The target is a MarR family winged helix-turn-helix transcriptional regulator from Burkholderiales, and the sequence used may be only one domain of it. MarR proteins typically bind DNA as dimers.

Target sequence: MQKASPSARKRSARVSGHASKTTPGASDVDTAAPHLVPEDLSQMWDSLGYCIKRAQVRTYTMLFDMVMAGEMTPARMTALNIIDTDPGINQSALAARLGITGPSVVKVVDALERLGLIDRRLTEGDRRTRSLFLTDHGVKELKTLRENAARYEKAISKKLSADERRTLIALLDKVAEP

The binder is a 66-residue helical minibinder. Its starting sequence was:

Starting design: MEELFKGRLEAAREAYEKGEDDLLPYLLDNLLVDILEYVFATGDPDVRKVAEKAIRLYKRFNGEEN

This is the structural model for those sequences.
């Protein structure tokens, strides 16, 4: 067993030593708990499911801090990448590329336009089709986002060898398969 | 959604203040997954502010201050 993140591992170990016997009838304890607290939290800490959740929490907080500053989201960043590689793409095609609904892509496009990152242009003769382009600000911001995403990927992988990273991805893919 | 996440954050703060070291990481981990997925999906600026507060508490508990 390797020592995972020292601070997360250490806090988990210290936490498991304290309170497992204090939650009989867990849903009623403290009267305001809207969640079910496991009777013995130490079993939870060692489960595969919790290990995945703990890693997700750390990587999500790092993603939030390092890449998703301001109003940026993964969907908005991915949309910028797609528009950069396919200038003039319409919203319907963008939704398909993003794997989201038409109403959802409208929200993404509206947000990117409000942020000044893209322009919408009407196609002459088709008032319902908007062609999407990055603004100069959008190009500059996308470059920064890509640099921050690269720093993020390196940071979350810092304690893994290249072989460990490949193996971990493969194992997580197997766990995620239906 | 903002009000629900605020309530969950207050429960986590209370656990932190009371030194409930078994309960707090459970509440925080579940809150952080849910609130960050919501922020990532919606970009809701009010919920984002609650997420920032939740992350600060998470970092404080894990000794990652700054």
């Amino acid at each position: 067993m390797q020592k995972a993140s020292p601070s997360a591992r250490k806090r988990s170990a210290r936490v498991s030593g304290h309170a497992s016997k204090t939650t009989p009838g867990a849903s009623d304890v403290d009267t305001a708990a809207p969640h079910l607290v496991p009777e013995d939290l130490s079993q939870m800490w060692d489960s595969l499911g919790y290990c995945i959740k703990r890693a997700q929490v750390r990587t999500y907080t790092m993603l939030f801090d390092m890449v998703m500053a301001g109003e940026m989201t993964p969907a908005r960043m991915t949309a910028l990448n797609i528009i950069d590689t396919d200038p003039g793409i319409n919203q319907s095609a963008l939704a398909a590329r993003l794997g989201i609904t038409g109403p959802s892509v409208v929200k993404v496009v509206d947000a990117l336009e409000r942020l000044g990152l893209i322009d919408r242009r009407l196609t002459e003769g088709d008032r319902r089709t908007r062609s999407l382009f990055l603004t100069d600000h959008g190009v500059k911001e996308l470059k920064t986002l890509r640099e921050n995403a690269a720093r993020y990927e390196k940071a979350i992988s810092k304690k893994l060898s290249a072989d460990e990273r490949r193996t971990l991805i493969a194992l997580l893919d197997k766990v995620a398969e239906p | 959604m903002e009000e629900l996440f605020k309530g969950r954050l207050e429960a986590a703060r209370e656990a932190y203040e009371k030194g409930e070291d078994d309960l707090l990481p459970y509440l925080l981990d579940n809150l952080l997954v849910d609130i960050l997925e919501y922020v990532f999906a919606t970009g809701d600026p009010d919920v984002r502010k609650v997420a920032e507060k939740a992350i600060r508490l998470y970092k404080r508990f894990n000794g990652e201050e700054n």

The structures and the outcomes described here are all computed, not measured: they are a structural model's predictions, likely but unverified.

In the starting pose, the binder's second helix did most of the work. Near its beginning, Leu23 and Tyr26 met the target's Val37, with Tyr26 also reaching Pro38, Leu41 and Met44, while Pro25 lay against Trp45. Further along, Asp29 hydrogen-bonded to Tyr50, Asn30 to Lys53, and Glu37 to Gln56 and Tyr60. Leu32, Leu36 and Phe40 supplied greasy contacts, ending in a pocket lined by Tyr60, Leu63, Phe64, Met68 and Pro74. The third helix added Arg48, Glu52, Ile55 and Tyr58, plus a salt bridge from Lys59 to the target's Asp65. Glu64, in the tail, paired with the target's Arg58. This design was the incumbent at the outset.

The first candidate carried p.Glu52Asn, on helix 3, where the glutamate had lain against the target's Phe64. It ranked worse, so the incumbent stayed. The model could not place the variant with confidence. Asparagine is shorter, which probably left less side chain to cover that ring.

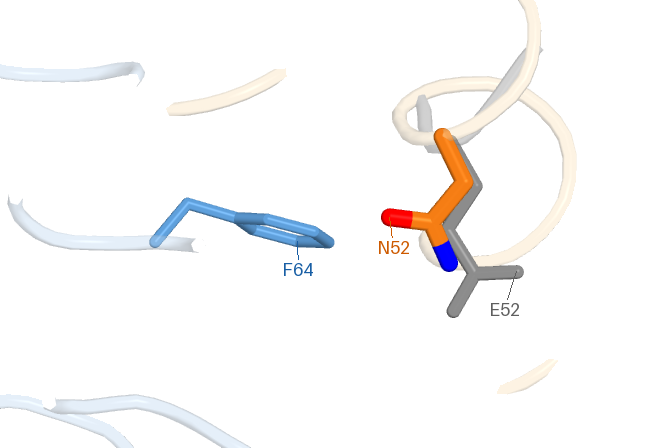
Close-up of p.Glu52Asn laid onto the earlier design's pose, with the old side chain in gray, the new one in orange and the target's Phe64 in blue. Throughout, dashed lines are the polar contacts of just the one model drawn; the discussion ignores those that don't recur across predictions.

Next came p.Phe40Ile together with p.Asn62Gln. Phe40 filled the pocket formed by the target's Tyr60, Leu63, Phe64, Met68 and Pro74; Asn62, on helix 3, only grazed the target's Arg11. The pair ranked worse and was dropped, with no trustworthy placement to read contacts from. Isoleucine is smaller and has no aromatic ring, a plausible cause, though the two mutations were not separated.

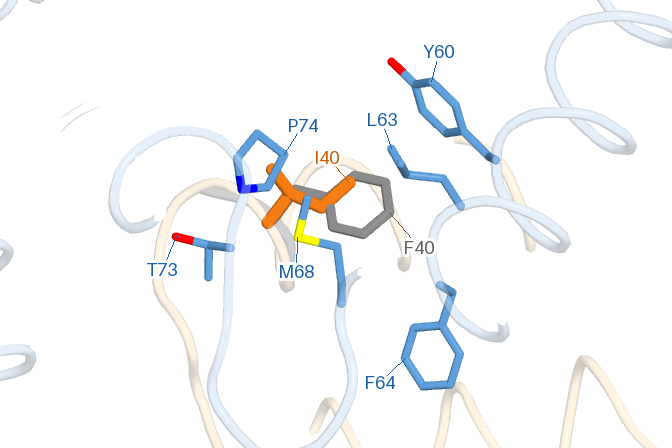
Close-up of p.Phe40Ile laid onto the earlier design's pose, with target residues including Tyr60, Leu63, Phe64, Met68 and Pro74.

p.Asp29Trp changed a helix 2 residue that had hydrogen-bonded to the target's Tyr50 and rested on Tyr50 and Val57. This candidate ranked about the same, and the incumbent was kept. The binder shifted, and Trp29 settled against the target's Arg54 and Val57, without Tyr50. The large aromatic surface may have made up for the lost hydrogen bond.

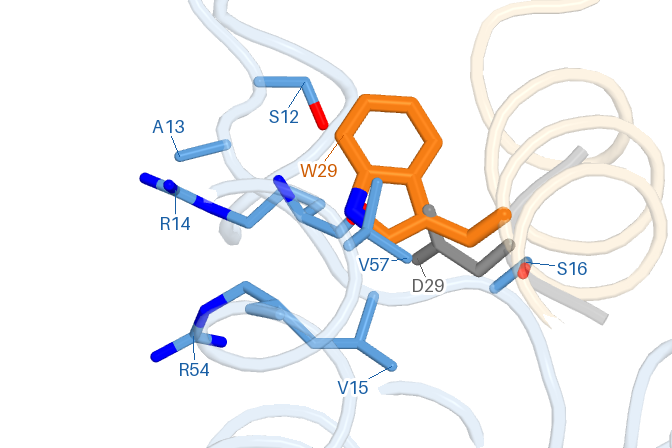
Close-up of p.Asp29Trp, with target residues including Arg54 and Val57.

Another candidate paired p.Ile55Phe with p.Gly63Asp. On helix 3, Ile55 touched the target's Thr61 and Phe64, while Gly63, in the tail, made only marginal contact with Arg11. It ranked worse, and the incumbent held. The predicted placement was unreliable. Phenylalanine is bulkier than isoleucine and may have been too large for that spot, but p.Gly63Asp could have contributed.

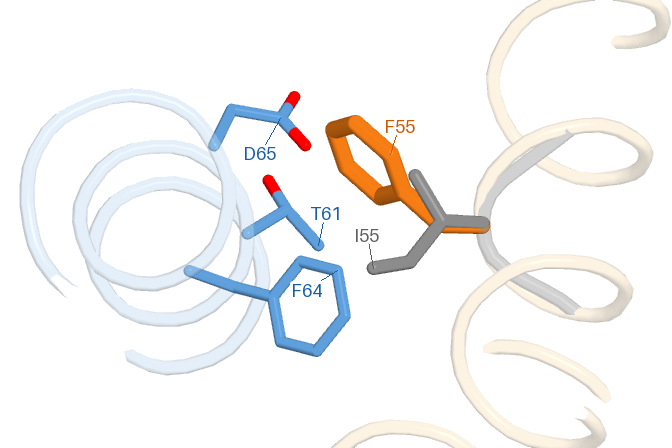
Close-up of p.Ile55Phe laid onto the earlier design's pose, with the target's Thr61, Phe64 and Asp65.

p.Leu32Asp was tried alone, in the middle of helix 2, where the leucine covered the target's Val57. The candidate ranked worse and was not carried forward. The model lost its confident placement here too. The likely reason is simple: a negative charge is a poor partner for a greasy valine.

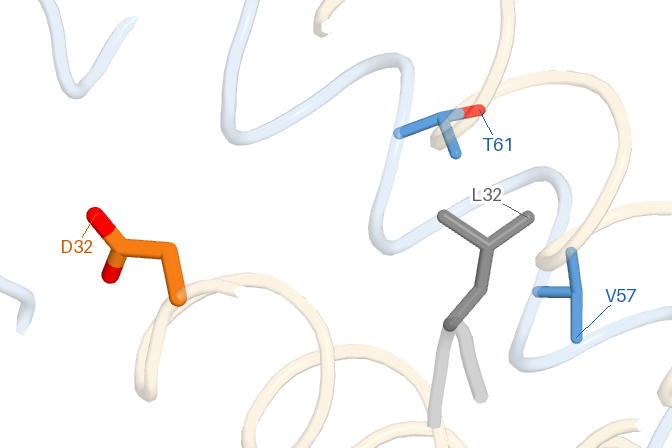
Close-up of p.Leu32Asp laid onto the earlier design's pose, with the target's Val57 and Thr61.

p.Leu27Pro altered a helix 2 residue that had no lasting contact with the target. It ranked worse, and the incumbent remained. No dependable pose came back. Since there was no contact to lose, the damage was probably to the binder itself, because proline tends to disrupt a helix.

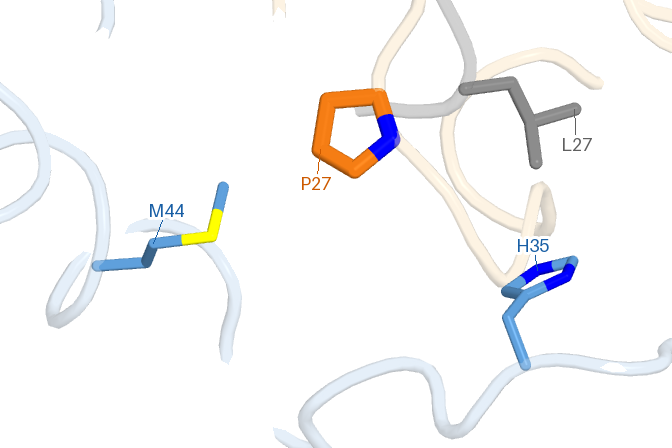
Close-up of p.Leu27Pro laid onto the earlier design's pose, with the target's His35 and Met44.

The following candidate combined p.Arg60Gln and p.Phe61Val, near the end of helix 3. Arg60 had no stable target contact and Phe61 only brushed Arg11. It ranked about the same, and neither mutation was kept. The pose moved somewhat, and neither new side chain found a lasting partner. With so little contact there to begin with, a flat result is unsurprising.

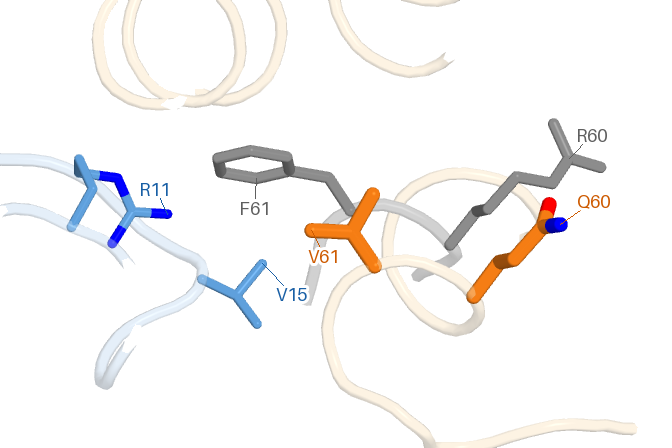
Close-up of p.Arg60Gln and p.Phe61Val, with the target's Arg11 and Val15.

p.Gly43Gln fell in the loop between helices 2 and 3, where the glycine ran close to the target's Thr73 and Arg76 with little real contact. The candidate ranked worse, leaving the incumbent in place, and its placement was uncertain. Glutamine adds a sizeable side chain where there had been none, so crowding is a reasonable guess.

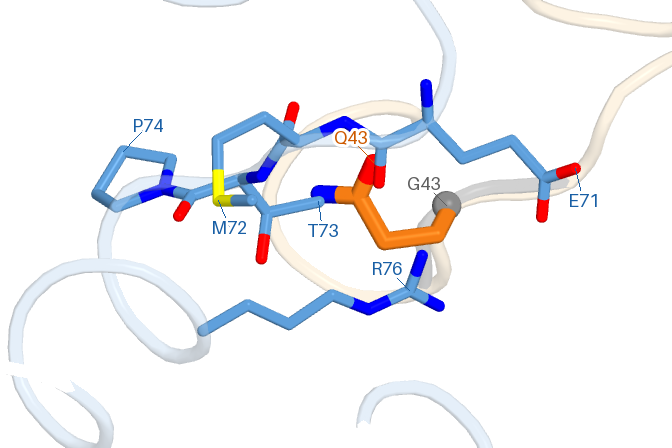
Close-up of p.Gly43Gln laid onto the earlier design's pose, with target residues including Thr73 and Arg76.

p.Tyr26Ile replaced the helix 2 tyrosine that had covered the target's Val37, Pro38, Leu41 and Met44. It ranked about the same, so the tyrosine stayed. After a shift in pose, Ile26 still rested on Leu41 and Met44 but no longer met Val37 or Pro38. Isoleucine is smaller yet still greasy, which may be why little changed overall.

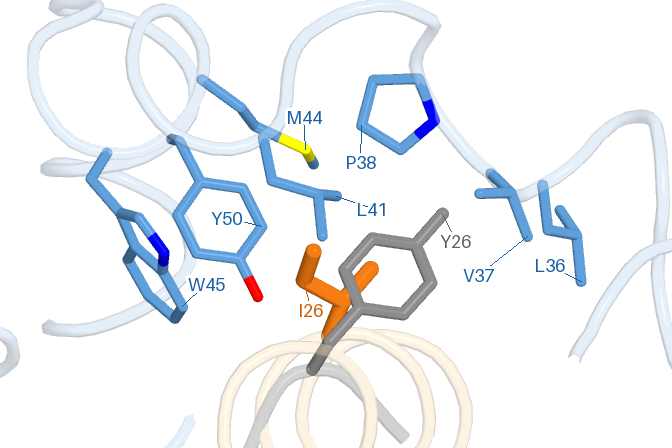
Close-up of p.Tyr26Ile, with target residues including Val37, Pro38, Leu41 and Met44.

p.Leu32Ala and p.Phe40Tyr were then tested as a pair. Leu32 again covered Val57, and Phe40 again filled the pocket around Tyr60, Leu63, Phe64, Met68 and Pro74. The candidate ranked worse and was set aside, with no confident placement. Alanine removes greasy surface and tyrosine brings a polar hydroxyl into a mostly greasy pocket; either could be responsible.

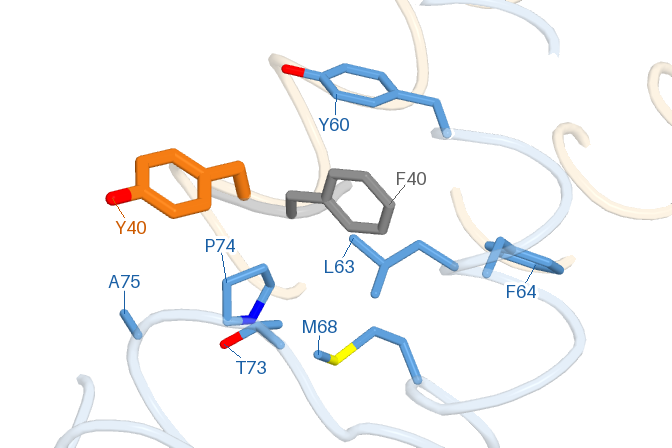
Close-up of p.Phe40Tyr laid onto the earlier design's pose, with target residues including Tyr60, Leu63, Phe64, Met68 and Pro74.

p.Leu23Lys changed a residue near the start of helix 2 that lay against the target's Val37. This one ranked far better and became the incumbent, so Lys23 was carried forward. Lys23 still rested on Val37, and in the shifted pose Arg48 gained contact with the target's Ala69 and Ala51 with Phe64. Lysine has a long hydrocarbon chain that can cover a valine while its charge stays in water, but the contacts only partly explain so large a gain.

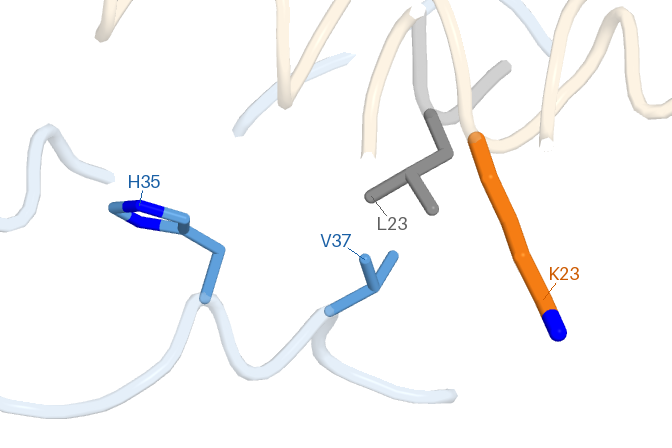
Close-up of p.Leu23Lys, with the target's His35 and Val37.

On that new background, p.Asn30Pro was combined with p.Tyr58Ile. Asn30 hydrogen-bonded to the target's Lys53 from helix 2, and Tyr58, on helix 3, covered Val57 and Thr61. The candidate ranked far worse, and the incumbent stood. The model gave no confident pose. Proline within a helix is a likely culprit, although losing the tyrosine ring may have added to the harm.

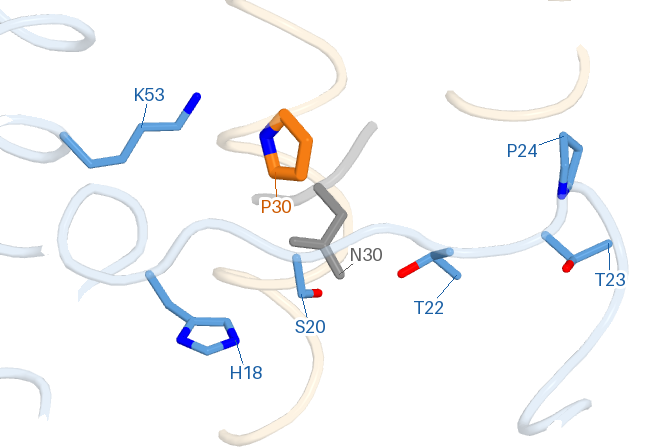
Close-up of p.Asn30Pro, with target residues including Lys53.

p.Gly7Lys and p.Pro25Ala came together. Gly7, on helix 1, had no lasting target contact, and Pro25 in the current pose only skimmed the target's Arg14. The pair ranked better, so both mutations joined Lys23 in the incumbent. Ala25 now rested on the target's Pro6 and Trp45, while Lys7 still touched nothing steadily. The small alanine may have allowed a closer approach, but the gain cannot be credited to one mutation.

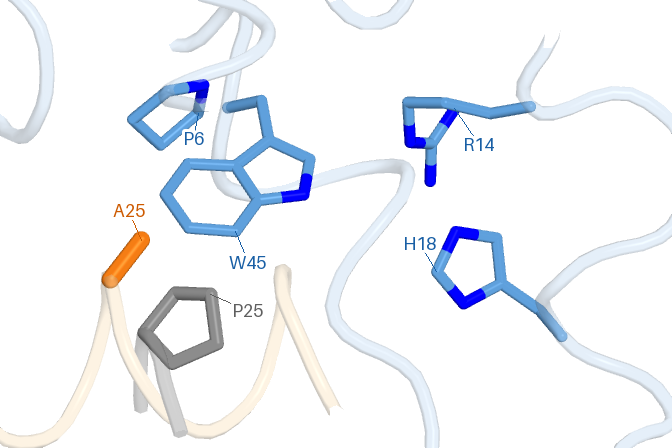
Close-up of p.Pro25Ala, with target residues including Pro6, Arg14 and Trp45.

p.Tyr26Met was tried with p.Ile55His. Tyr26 now hydrogen-bonded to the backbone of the target's Leu36 as well as covering Val37, Pro38, Leu41 and Met44; Ile55 still met Thr61 and Phe64. The candidate ranked worse and was discarded. Met26 held no steady contact, whereas His55 kept both partners and added Asp65. Val33 gained Val57, but Asp29 lost Tyr50. Methionine cannot replace the tyrosine's hydrogen bond, which may be part of the loss.

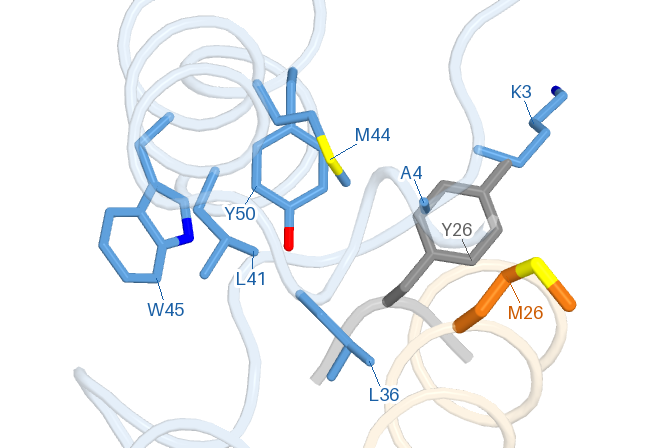
Close-up of p.Tyr26Met, with target residues including Leu36, Leu41, Met44 and Tyr50.

p.Glu37Gln and p.Tyr58Glu were paired next. Glu37, on helix 2, hydrogen-bonded to the target's Gln56 and Tyr60 and lay against Tyr60, while Tyr58 covered Val57 and Thr61. The candidate ranked worse, and the incumbent was retained. Both contacts thinned: Gln37 scarcely met Tyr60, and Glu58 scarcely met Val57. A charged glutamate is a weak substitute for an aromatic ring beside valine, though the glutamine may also have cost something.

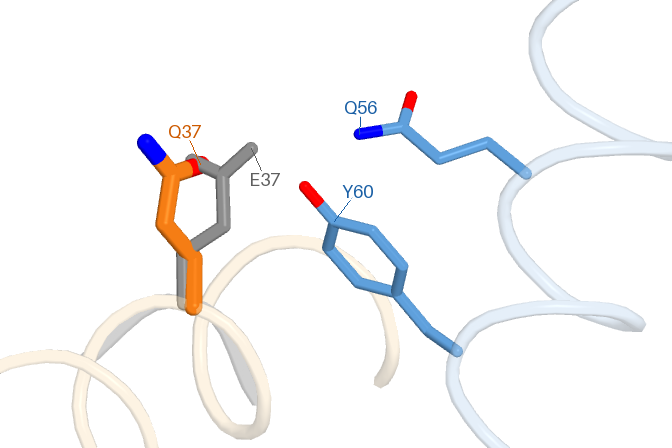
Close-up of p.Glu37Gln, with the target's Gln56 and Tyr60.

p.Leu36Lys altered the helix 2 leucine that lay against the target's Tyr60 and Phe64. It ranked far worse, and the leucine stayed. The placement was no longer reliable. A positive charge in a greasy patch probably paid a heavy price for leaving water.

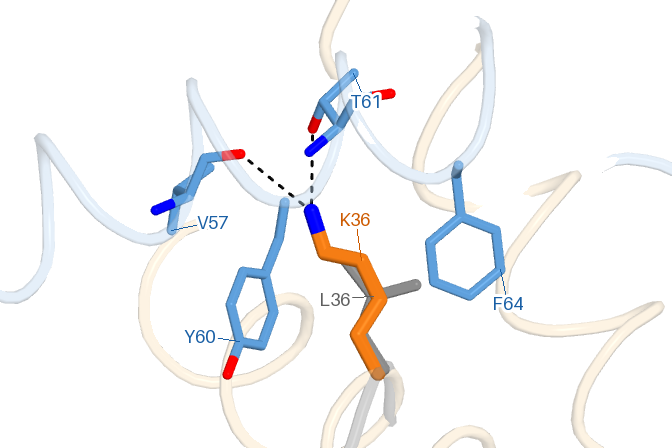
Close-up of p.Leu36Lys, with the target's Val57, Tyr60, Thr61 and Phe64.

p.Glu37Asp was combined with p.Glu64Asp. Glu37 had the same links to Gln56 and Tyr60, and Glu64 held its salt bridge with the target's Arg58. The candidate ranked about the same and was not adopted. Asp37 kept its hydrogen bond and contact with Tyr60 but lost Gln56, and Asp64 lost Arg58. Retaining the acid at position 37 may have preserved what mattered most there.

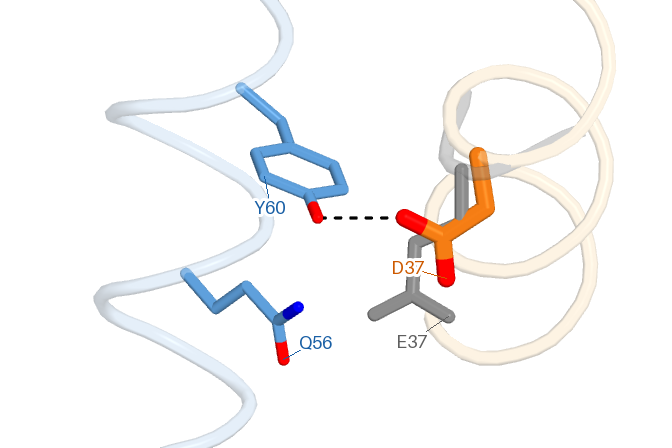
Close-up of p.Glu37Asp, with the target's Gln56 and Tyr60.

The overall best was therefore the incumbent carrying p.Leu23Lys, p.Gly7Lys and p.Pro25Ala, which ranked far better than the starting design. Its modelled interface also included Arg8 and Asp34 hydrogen-bonded to the target's His35, and Phe61 against Pro6.

Final design: MEELFKKRLEAAREAYEKGEDDKLAYLLDNLLVDILEYVFATGDPDVRKVAEKAIRLYKRFNGEEN

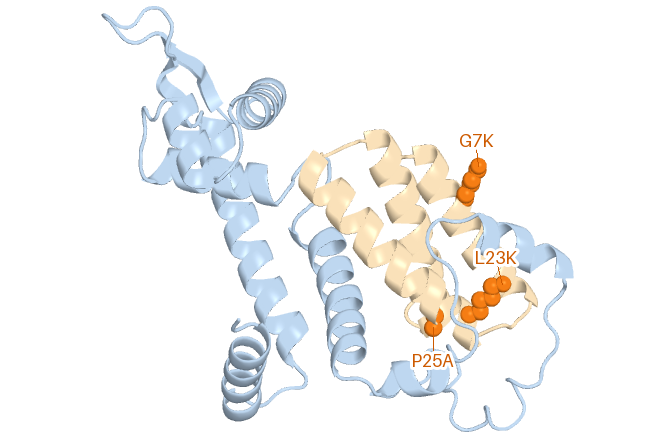
The whole final complex, with the target in pale blue, the binder in pale orange and the side chains that differ from the start as orange spheres.

For this target, the predictions favor a greasy stripe along helix 2. Position 36 wants a leucine-like side chain against Tyr60 and Phe64, and a lysine there looked very costly. Position 32 wants greasy bulk over Val57; aspartate ranked worse alone, and alanine did so in a pair. Position 40 seems to want phenylalanine, though both replacements were tested alongside other mutations. On helix 3, Glu52 is worth keeping over Phe64, and Ile55 and Tyr58 are probably best left alone, with the same caution about paired tests.

At the edge, lysine at 23 was strongly favored over leucine, and alanine at 25 looked good alongside Lys7. Position 26 tolerated isoleucine, while methionine ranked worse in a pair, so its tyrosine is useful but perhaps not essential. Position 29 tolerated tryptophan, and an acid at 37 appears sufficient to hold Tyr60. The predictions also favor avoiding new prolines in the middle of helix 2, a bulky side chain at Gly43, and charge buried against the target's valine and aromatic patches.